Changing a minibinder against a bacterial NIPSNAP protein

The target is a bacterial NIPSNAP domain-containing protein.

Target sequence: MFYEMRTYTVKIGKLANYIKLFEDVGLPIISKYSKLIGYWQTESGELNQVIHIWEYDSLDVRVKKRQQLYQDKRWLTDFIPLALPMLEKQESRILVPSSFSPIK

Starting minibinder sequence: SEEEEEYEKLKKKLQGKSEKEKGKIIIEKLKELGLDIKDEEEVFELIKPFVNVMAHPDIEFGLQKALIKLLIEIIRKKQ

Co-folded model of the target and the binder:
């Protein structure tokens, strides 16, 4: 399996609102296309961040699933216009698990 | 790609602009793509929820394309 770790820096004072919006609106939509492994907020170090990890069968599947997400009008009209303005930064890393990883 | 560069240029044009100025820049892009815009004030009100999203410094190319396509659909349906 391939994993994508996304790290979003959220504007000061918006973290709780962002997480609520994702839970109520974003997650029901993106879950049609992608499998969420975990969703965290940072407790120390760089604060005001959410970290979330997604599982895909392959990198080609990831490309196709994200293209399908971007064609979902609810994502574009109900989530993105509220969510993206709360973010300062978006980072992404593709992760390849080691053979001993509990998630692989 | 050439299209990816065009959208990067669009994003840079939108930086530091007012909502009204962002709307004008996006309307000009839509016209360049062949969209017939009959009432610019009406079109601005339709696209207003998206102008700050289009201007976001970390917006992904795939999302830029998807939003432009959506705006064209909305405007054609309304006009």

All structures and outcomes described here are computed predictions, and none has been measured.

Round 1 makes Leu67→Lys and Leu70→Asp in the starting binder, which is the reference until a variant outperforms it. Predicted binding deteriorates sharply. Both leucines lie in binder helix 4 against target Leu76, and Leu70 also meets target Lys73. With charged groups in their place, no reliable bound arrangement emerges. Burying charge against a hydrophobic surface is the likely cost, though the blame cannot be divided between the changes.

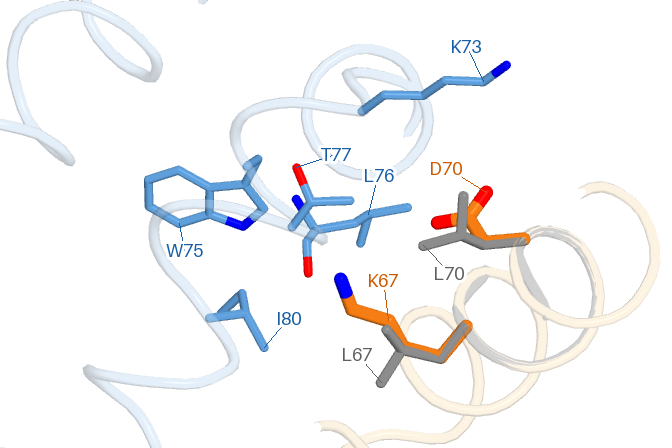
Leu67→Lys and Leu70→Asp, overlaid on the earlier pose near target Lys73 and Leu76, with old side chains gray, new ones orange and target residues blue. Only one of the repeated predictions is pictured each time, with dashes for its possible hydrogen bonds; the text counts only contacts that most of the models share.

Round 2 tries Leu63→Ile, which is predicted to be neutral for binding. Isoleucine rests against target Tyr70 and Ile80 just as leucine does, so this helix 4 position appears to accept either shape. Elsewhere, binder Asp58 gains a hydrogen bond to target Gln90, while binder Glu60 loses its salt bridge to target Arg66. The reference keeps leucine.

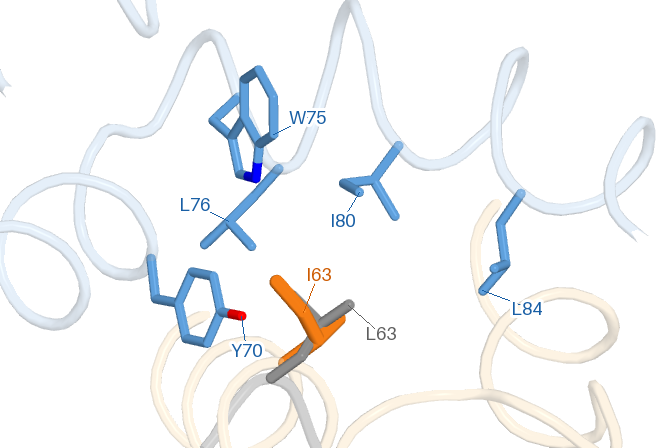
Leu63→Ile beside target Tyr70 and Ile80.

In round 3, Asp58→Glu with Ile59→Lys pushes predicted binding far downward. In the binder loop before helix 4, Asp58 lies against target Lys89 and hydrogen-bonds to the backbone of Gln90, while Ile59 covers target Leu84. The longer glutamate only grazes Gln90, and the lysine finds no lasting partner. Neighboring His56 and Glu60 also lose hydrogen bonds, suggesting that the pair unsettles the whole loop.

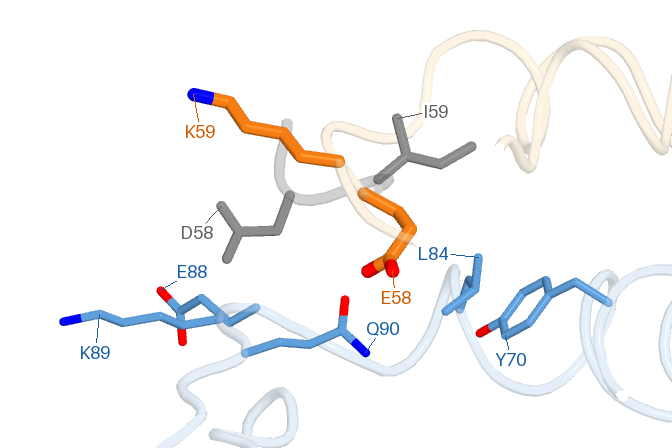
Asp58→Glu and Ile59→Lys near target Leu84, Lys89 and Gln90.

For round 4, the changes are Leu63→Gly and Leu67→Ile, and the prediction is much weaker binding. Ile67 still reaches target Leu76, but glycine has no side chain to fill the space against target Tyr70 and Ile80. The binder shifts, and its His56 leaves the target backbone for Tyr70. Lost packing at position 63 is a plausible cause, although neither change is tested alone.

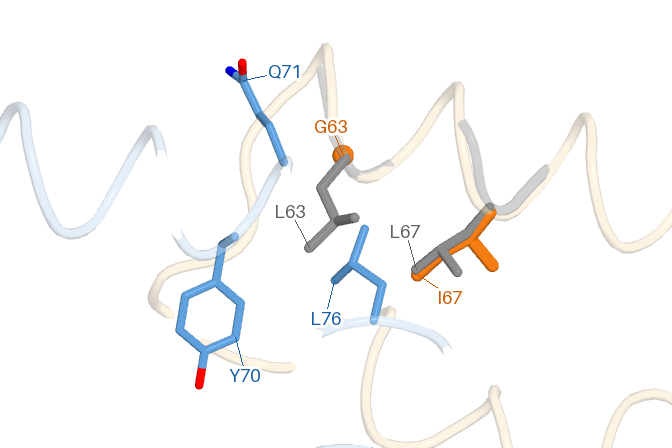
Leu63→Gly and Leu67→Ile near target Tyr70 and Leu76, with the old binder overlaid on the new pose.

Round 5 pairs Ile59→Leu with Glu60→Ala, and modelled binding falls below the reference. Leu59 preserves the contact with target Leu84. Alanine, however, cannot replace the Glu60 carboxylate, which forms salt bridges with target Arg6 and Arg66 and a hydrogen bond with target Tyr70. That missing network is the likelier explanation.

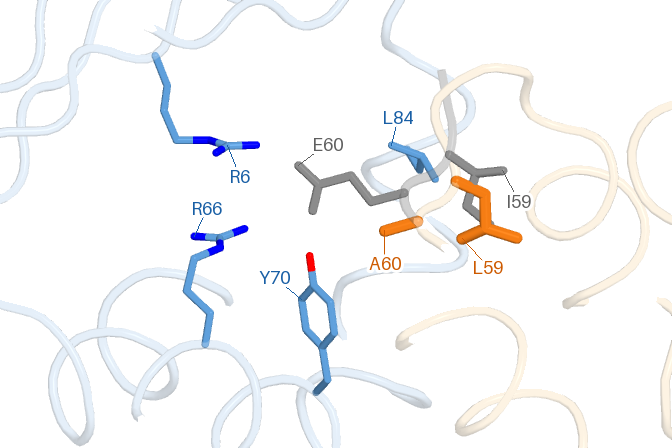
Ile59→Leu and Glu60→Ala with target Arg6, Arg66, Tyr70 and Leu84.

Round 6 introduces Val53→Ile, a predicted downgrade. Valine, in binder helix 3, sits against target Ile80, Pro81, Leu84 and Pro85. Isoleucine loses Pro85 despite being larger, and binder Phe50, His56 and Ile59 each give up an interaction nearby. The extra methyl group may hold the surrounding binder away from the target.

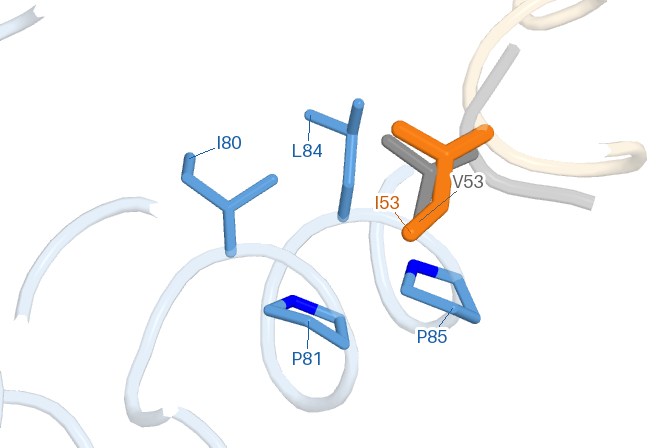
Val53→Ile against target Ile80, Pro81, Leu84 and Pro85.

In round 7, Val53→Ala with Leu63→Tyr leaves expected binding about where it was. Alanine retains only target Leu84, while binder Asn52 picks up target Pro85. Tyrosine keeps the leucine's partners, target Tyr70 and Ile80, and adds packing and a hydrogen bond with target Trp75. A level result could mean two harmless changes or two that cancel. Neither is adopted here.

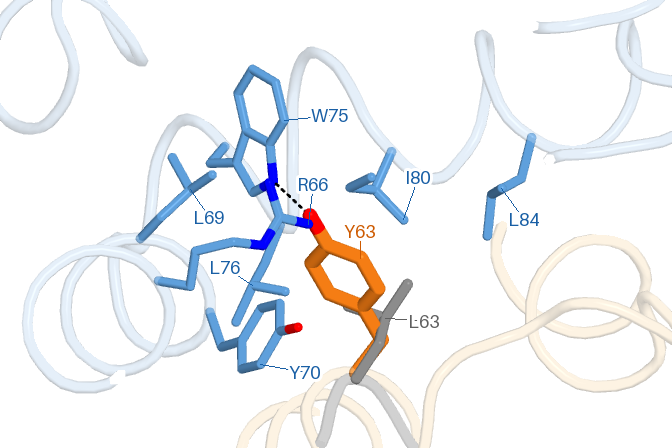
Leu63→Tyr among target Tyr70, Trp75 and Ile80.

The change in round 8 is His56→Phe, and the prediction is improved binding. Histidine touches target Leu84 and hydrogen-bonds to the backbone of Leu84 and Leu87. Phenylalanine gives up those bonds but spreads across Leu84, Leu87, Glu88, Lys89 and Gln90. Broad nonpolar contact seems to be worth more here, perhaps because hydrogen bonds at a surface must compete with water. This variant becomes the reference.

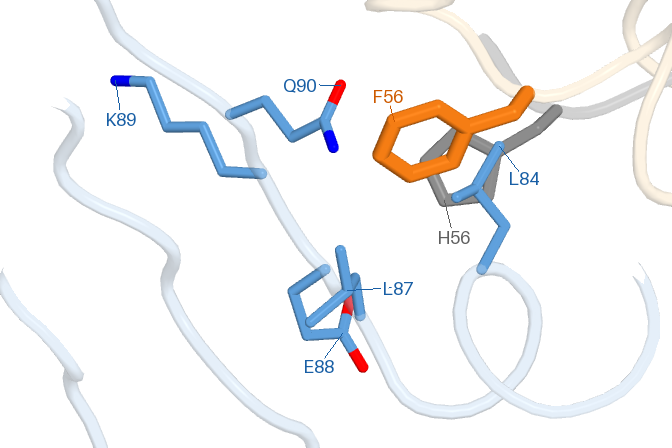
His56→Phe beside target Leu84 and Leu87 through Gln90.

Round 9 makes Asp36→Glu and Lys69→Glu, and predicted binding improves again. The contacts do little to explain why. Binder loop position 36 has no persistent target contact with either residue, and Glu69, in helix 4, merely brushes target Gln71. A more negative binder might suit the target's nearby lysines and arginines, but that is conjecture. Both changes join Phe56 in the reference.

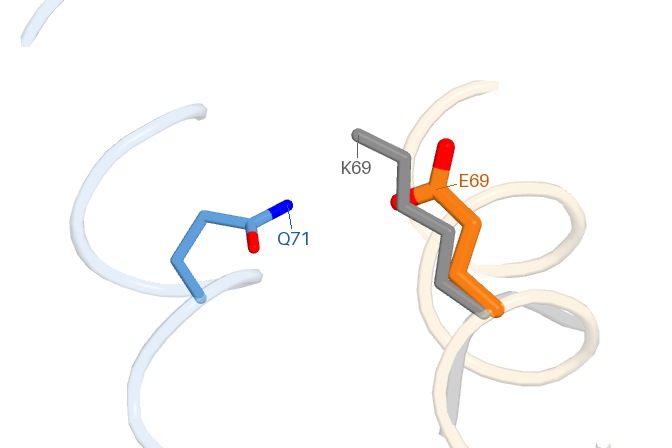
Lys69→Glu near target Gln71.

Round 10 tests Gly62→Val, which counts as a downgrade in predicted binding. Glycine, in binder helix 4, hardly meets target Tyr70. Valine presses against that ring, while binder Asp58 loses its packing on target Gln90. An added contact need not help: this side chain probably takes up room needed for a close approach.

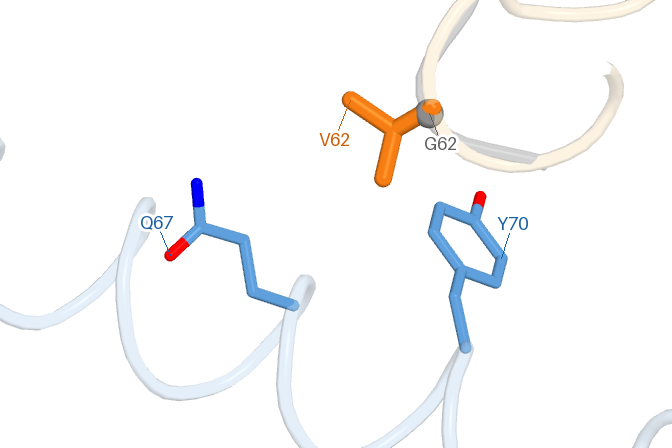
Gly62→Val beside target Gln67 and Tyr70.

In round 11, Leu70→Phe moves predicted binding neither up nor down to any clear degree. The ring keeps target Lys73 and Leu76 and extends to Thr77, but binder Val53 loses target Pro85 and binder Ala66 loses target Leu76. Gains and losses appear to balance, and the reference retains leucine.

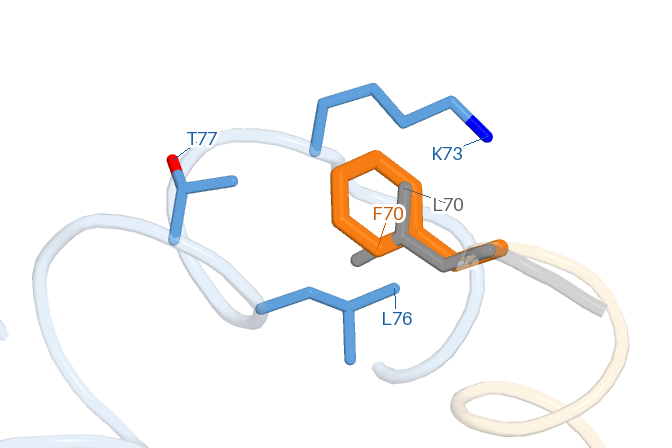
Leu70→Phe against target Lys73, Leu76 and Thr77.

Round 12 changes the same residue, Leu70→Ile, and the prediction is greatly weakened binding. Isoleucine holds target Leu76 but no longer meets Lys73, a small loss for so large an effect. Unlike leucine and phenylalanine, isoleucine branches at the beta carbon, next to the backbone, and that shape may fit this helical site poorly.

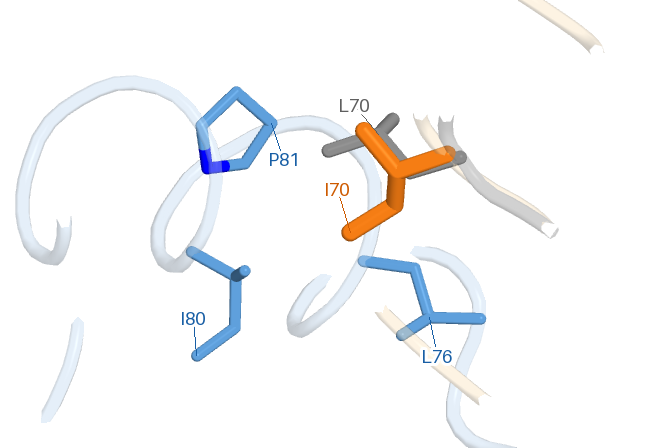
Leu70→Ile near target Leu76 and Ile80, with the old binder overlaid on the new pose.

Round 13 combines Gly62→Val and Leu63→Trp, and predicted binding drops far below the reference. The leucine's packing against target Tyr70 and Ile80 gives way to a complex with no dependable pose. Val62 is already unfavorable alone, and a bulky tryptophan next to it probably compounds the crowding.

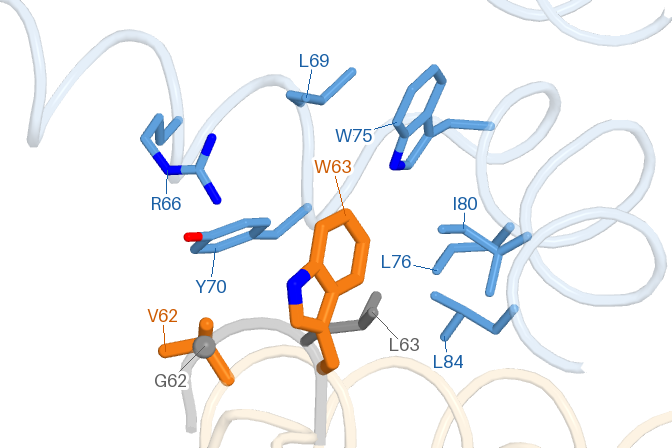
Gly62→Val and Leu63→Trp near target Tyr70, Trp75 and Ile80.

Round 14 brings Glu69→Lys together with Leu70→Ile, a major predicted downgrade. Lysine loses the faint contact with target Gln71, while isoleucine this time touches both target Lys73 and Leu76. The contacts therefore do not account for the drop. Because Ile70 alone is similarly costly, this round says little about the charge at position 69.

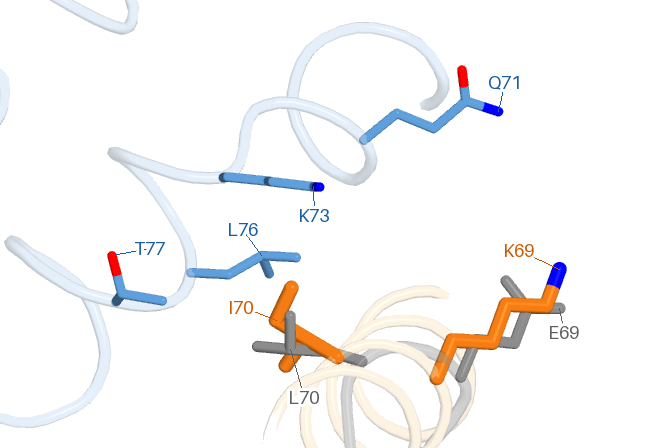
Glu69→Lys and Leu70→Ile near target Gln71, Lys73 and Leu76.

In round 15, Glu60→Tyr with Gly62→Trp drives expected binding steeply down. Both new rings lean on target Tyr70, but the salt bridges to target Arg6 and Arg66 and the hydrogen bond to Tyr70 disappear. Binder Asp58 also lets go of target Lys89 and the Gln90 backbone. Lost charge pairing and added bulk could each contribute.

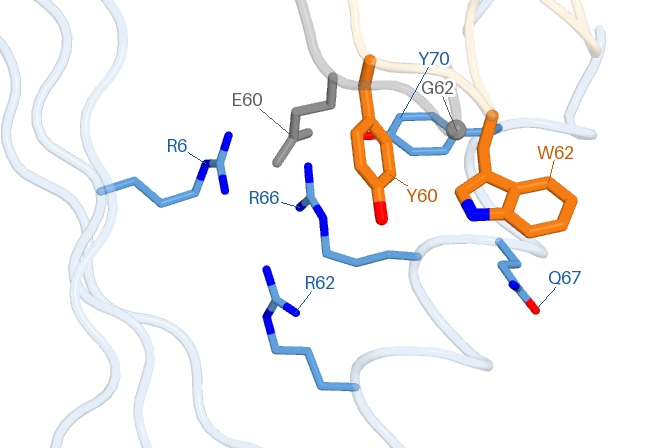
Glu60→Tyr and Gly62→Trp with target Arg6, Arg66 and Tyr70.

For round 16, the change is Phe56→Ser, and binding is predicted to weaken. Serine reaches only target Leu84, leaving the stretch from Leu87 to Gln90 without its covering ring. Binder Ile59 regains Leu84, but Asp58 loses target Lys89. With round 8, this suggests that position 56 benefits from a large nonpolar surface.

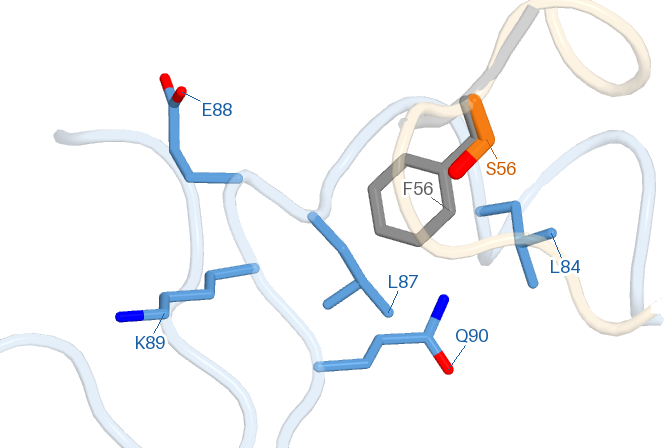
Phe56→Ser beside target Leu84 and Leu87 through Gln90.

Round 17 makes Gly62→Thr and Glu69→Ala, and modelled binding deteriorates severely. Threonine, shaped much like valine, contacts target Tyr70, while alanine loses the slight touch on target Gln71. Farther away, binder Val53 leaves target Ile80 and Pro81, and binder Leu70 leaves target Lys73. Crowding at position 62 would fit round 10, though removing the glutamate may also matter.

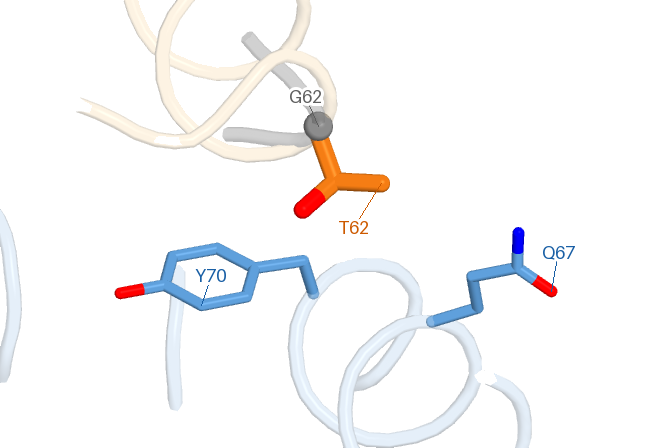
Gly62→Thr beside target Gln67 and Tyr70.

Round 18 tries Gly62→Trp on its own, and it is a large predicted downgrade. Tryptophan lies against target Gln67 and Tyr70, where glycine makes almost no contact. This change is thus sufficient for a loss like that of round 15, even with Glu60 intact. Every side chain tried at position 62 accompanies a poorer outcome, which points to a lack of space.

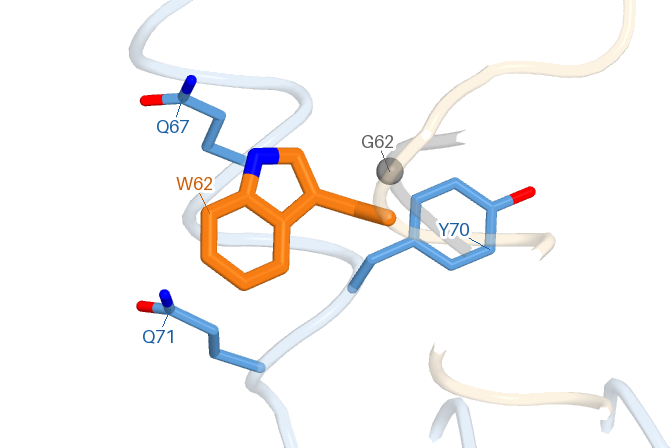
Gly62→Trp against target Gln67 and Tyr70.

In round 19, Val53→Ala pushes predicted binding upward. Alanine keeps target Ile80 and Leu84 while giving up Pro81 and Pro85. Around it, binder Phe50 gains target Thr77, Asn52 gains Pro85, and Ile59 regains Leu84. The smaller residue seems to let its neighbors settle against the target, the converse of round 6. The same change shows no net benefit in round 7, but there it accompanies Tyr63 in a different reference. This time it is kept.

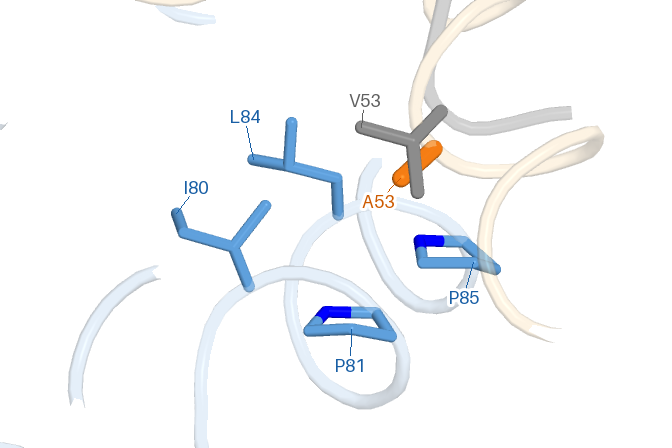
Val53→Ala against target Ile80, Pro81, Leu84 and Pro85.

The best design overall carries Asp36→Glu, Val53→Ala, His56→Phe and Lys69→Glu. It is predicted to bind far better than the starting design, with a confidently modelled interface.

Final sequence: SEEEEEYEKLKKKLQGKSEKEKGKIIIEKLKELGLEIKDEEEVFELIKPFVNAMAFPDIEFGLQKALIELLIEIIRKKQ

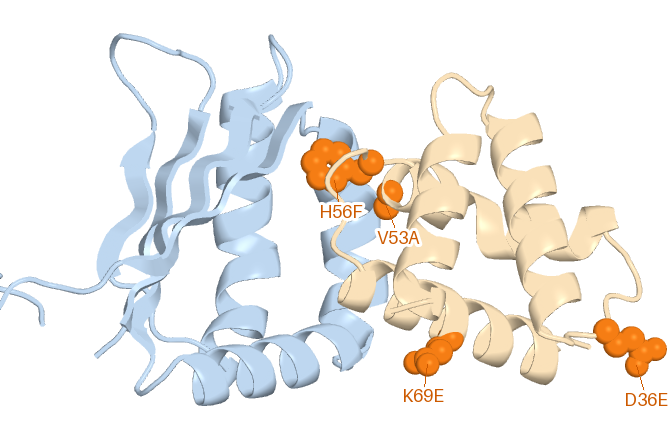
The final complex, with the target pale blue, the binder pale orange and side chains that differ from the start as orange spheres.

Against this target, the predictions favor hydrophobic cover for the helical surface formed by Tyr70, Leu76, Ile80, Pro81 and Leu84. Binder Phe50, Ala53, Ile59, Leu63, Ala66, Leu67 and Leu70 supply it. Position 63 takes leucine or isoleucine, position 70 takes leucine or phenylalanine, and position 53 does best with the small alanine. At position 56, phenylalanine is preferred, spanning target Leu84 and Leu87 through Gln90.

The favored designs also keep their acidic anchors: binder Glu60 with target Arg6, Arg66 and Tyr70, binder Asp58 with the target Gln90 backbone, and binder Glu73 with target Lys73, although that last pairing is never varied. Glu36 and Glu69 are favored as a pair, for reasons that remain unclear.

The predictions argue against replacing binder Gly62, enlarging position 53, or placing serine at 56 or isoleucine at 70. On the evidence of paired changes, they also disfavor charges at 67 and 70, glycine at 63, and the loss of Asp58 or Glu60. Added contact is favored only where the target has room for it.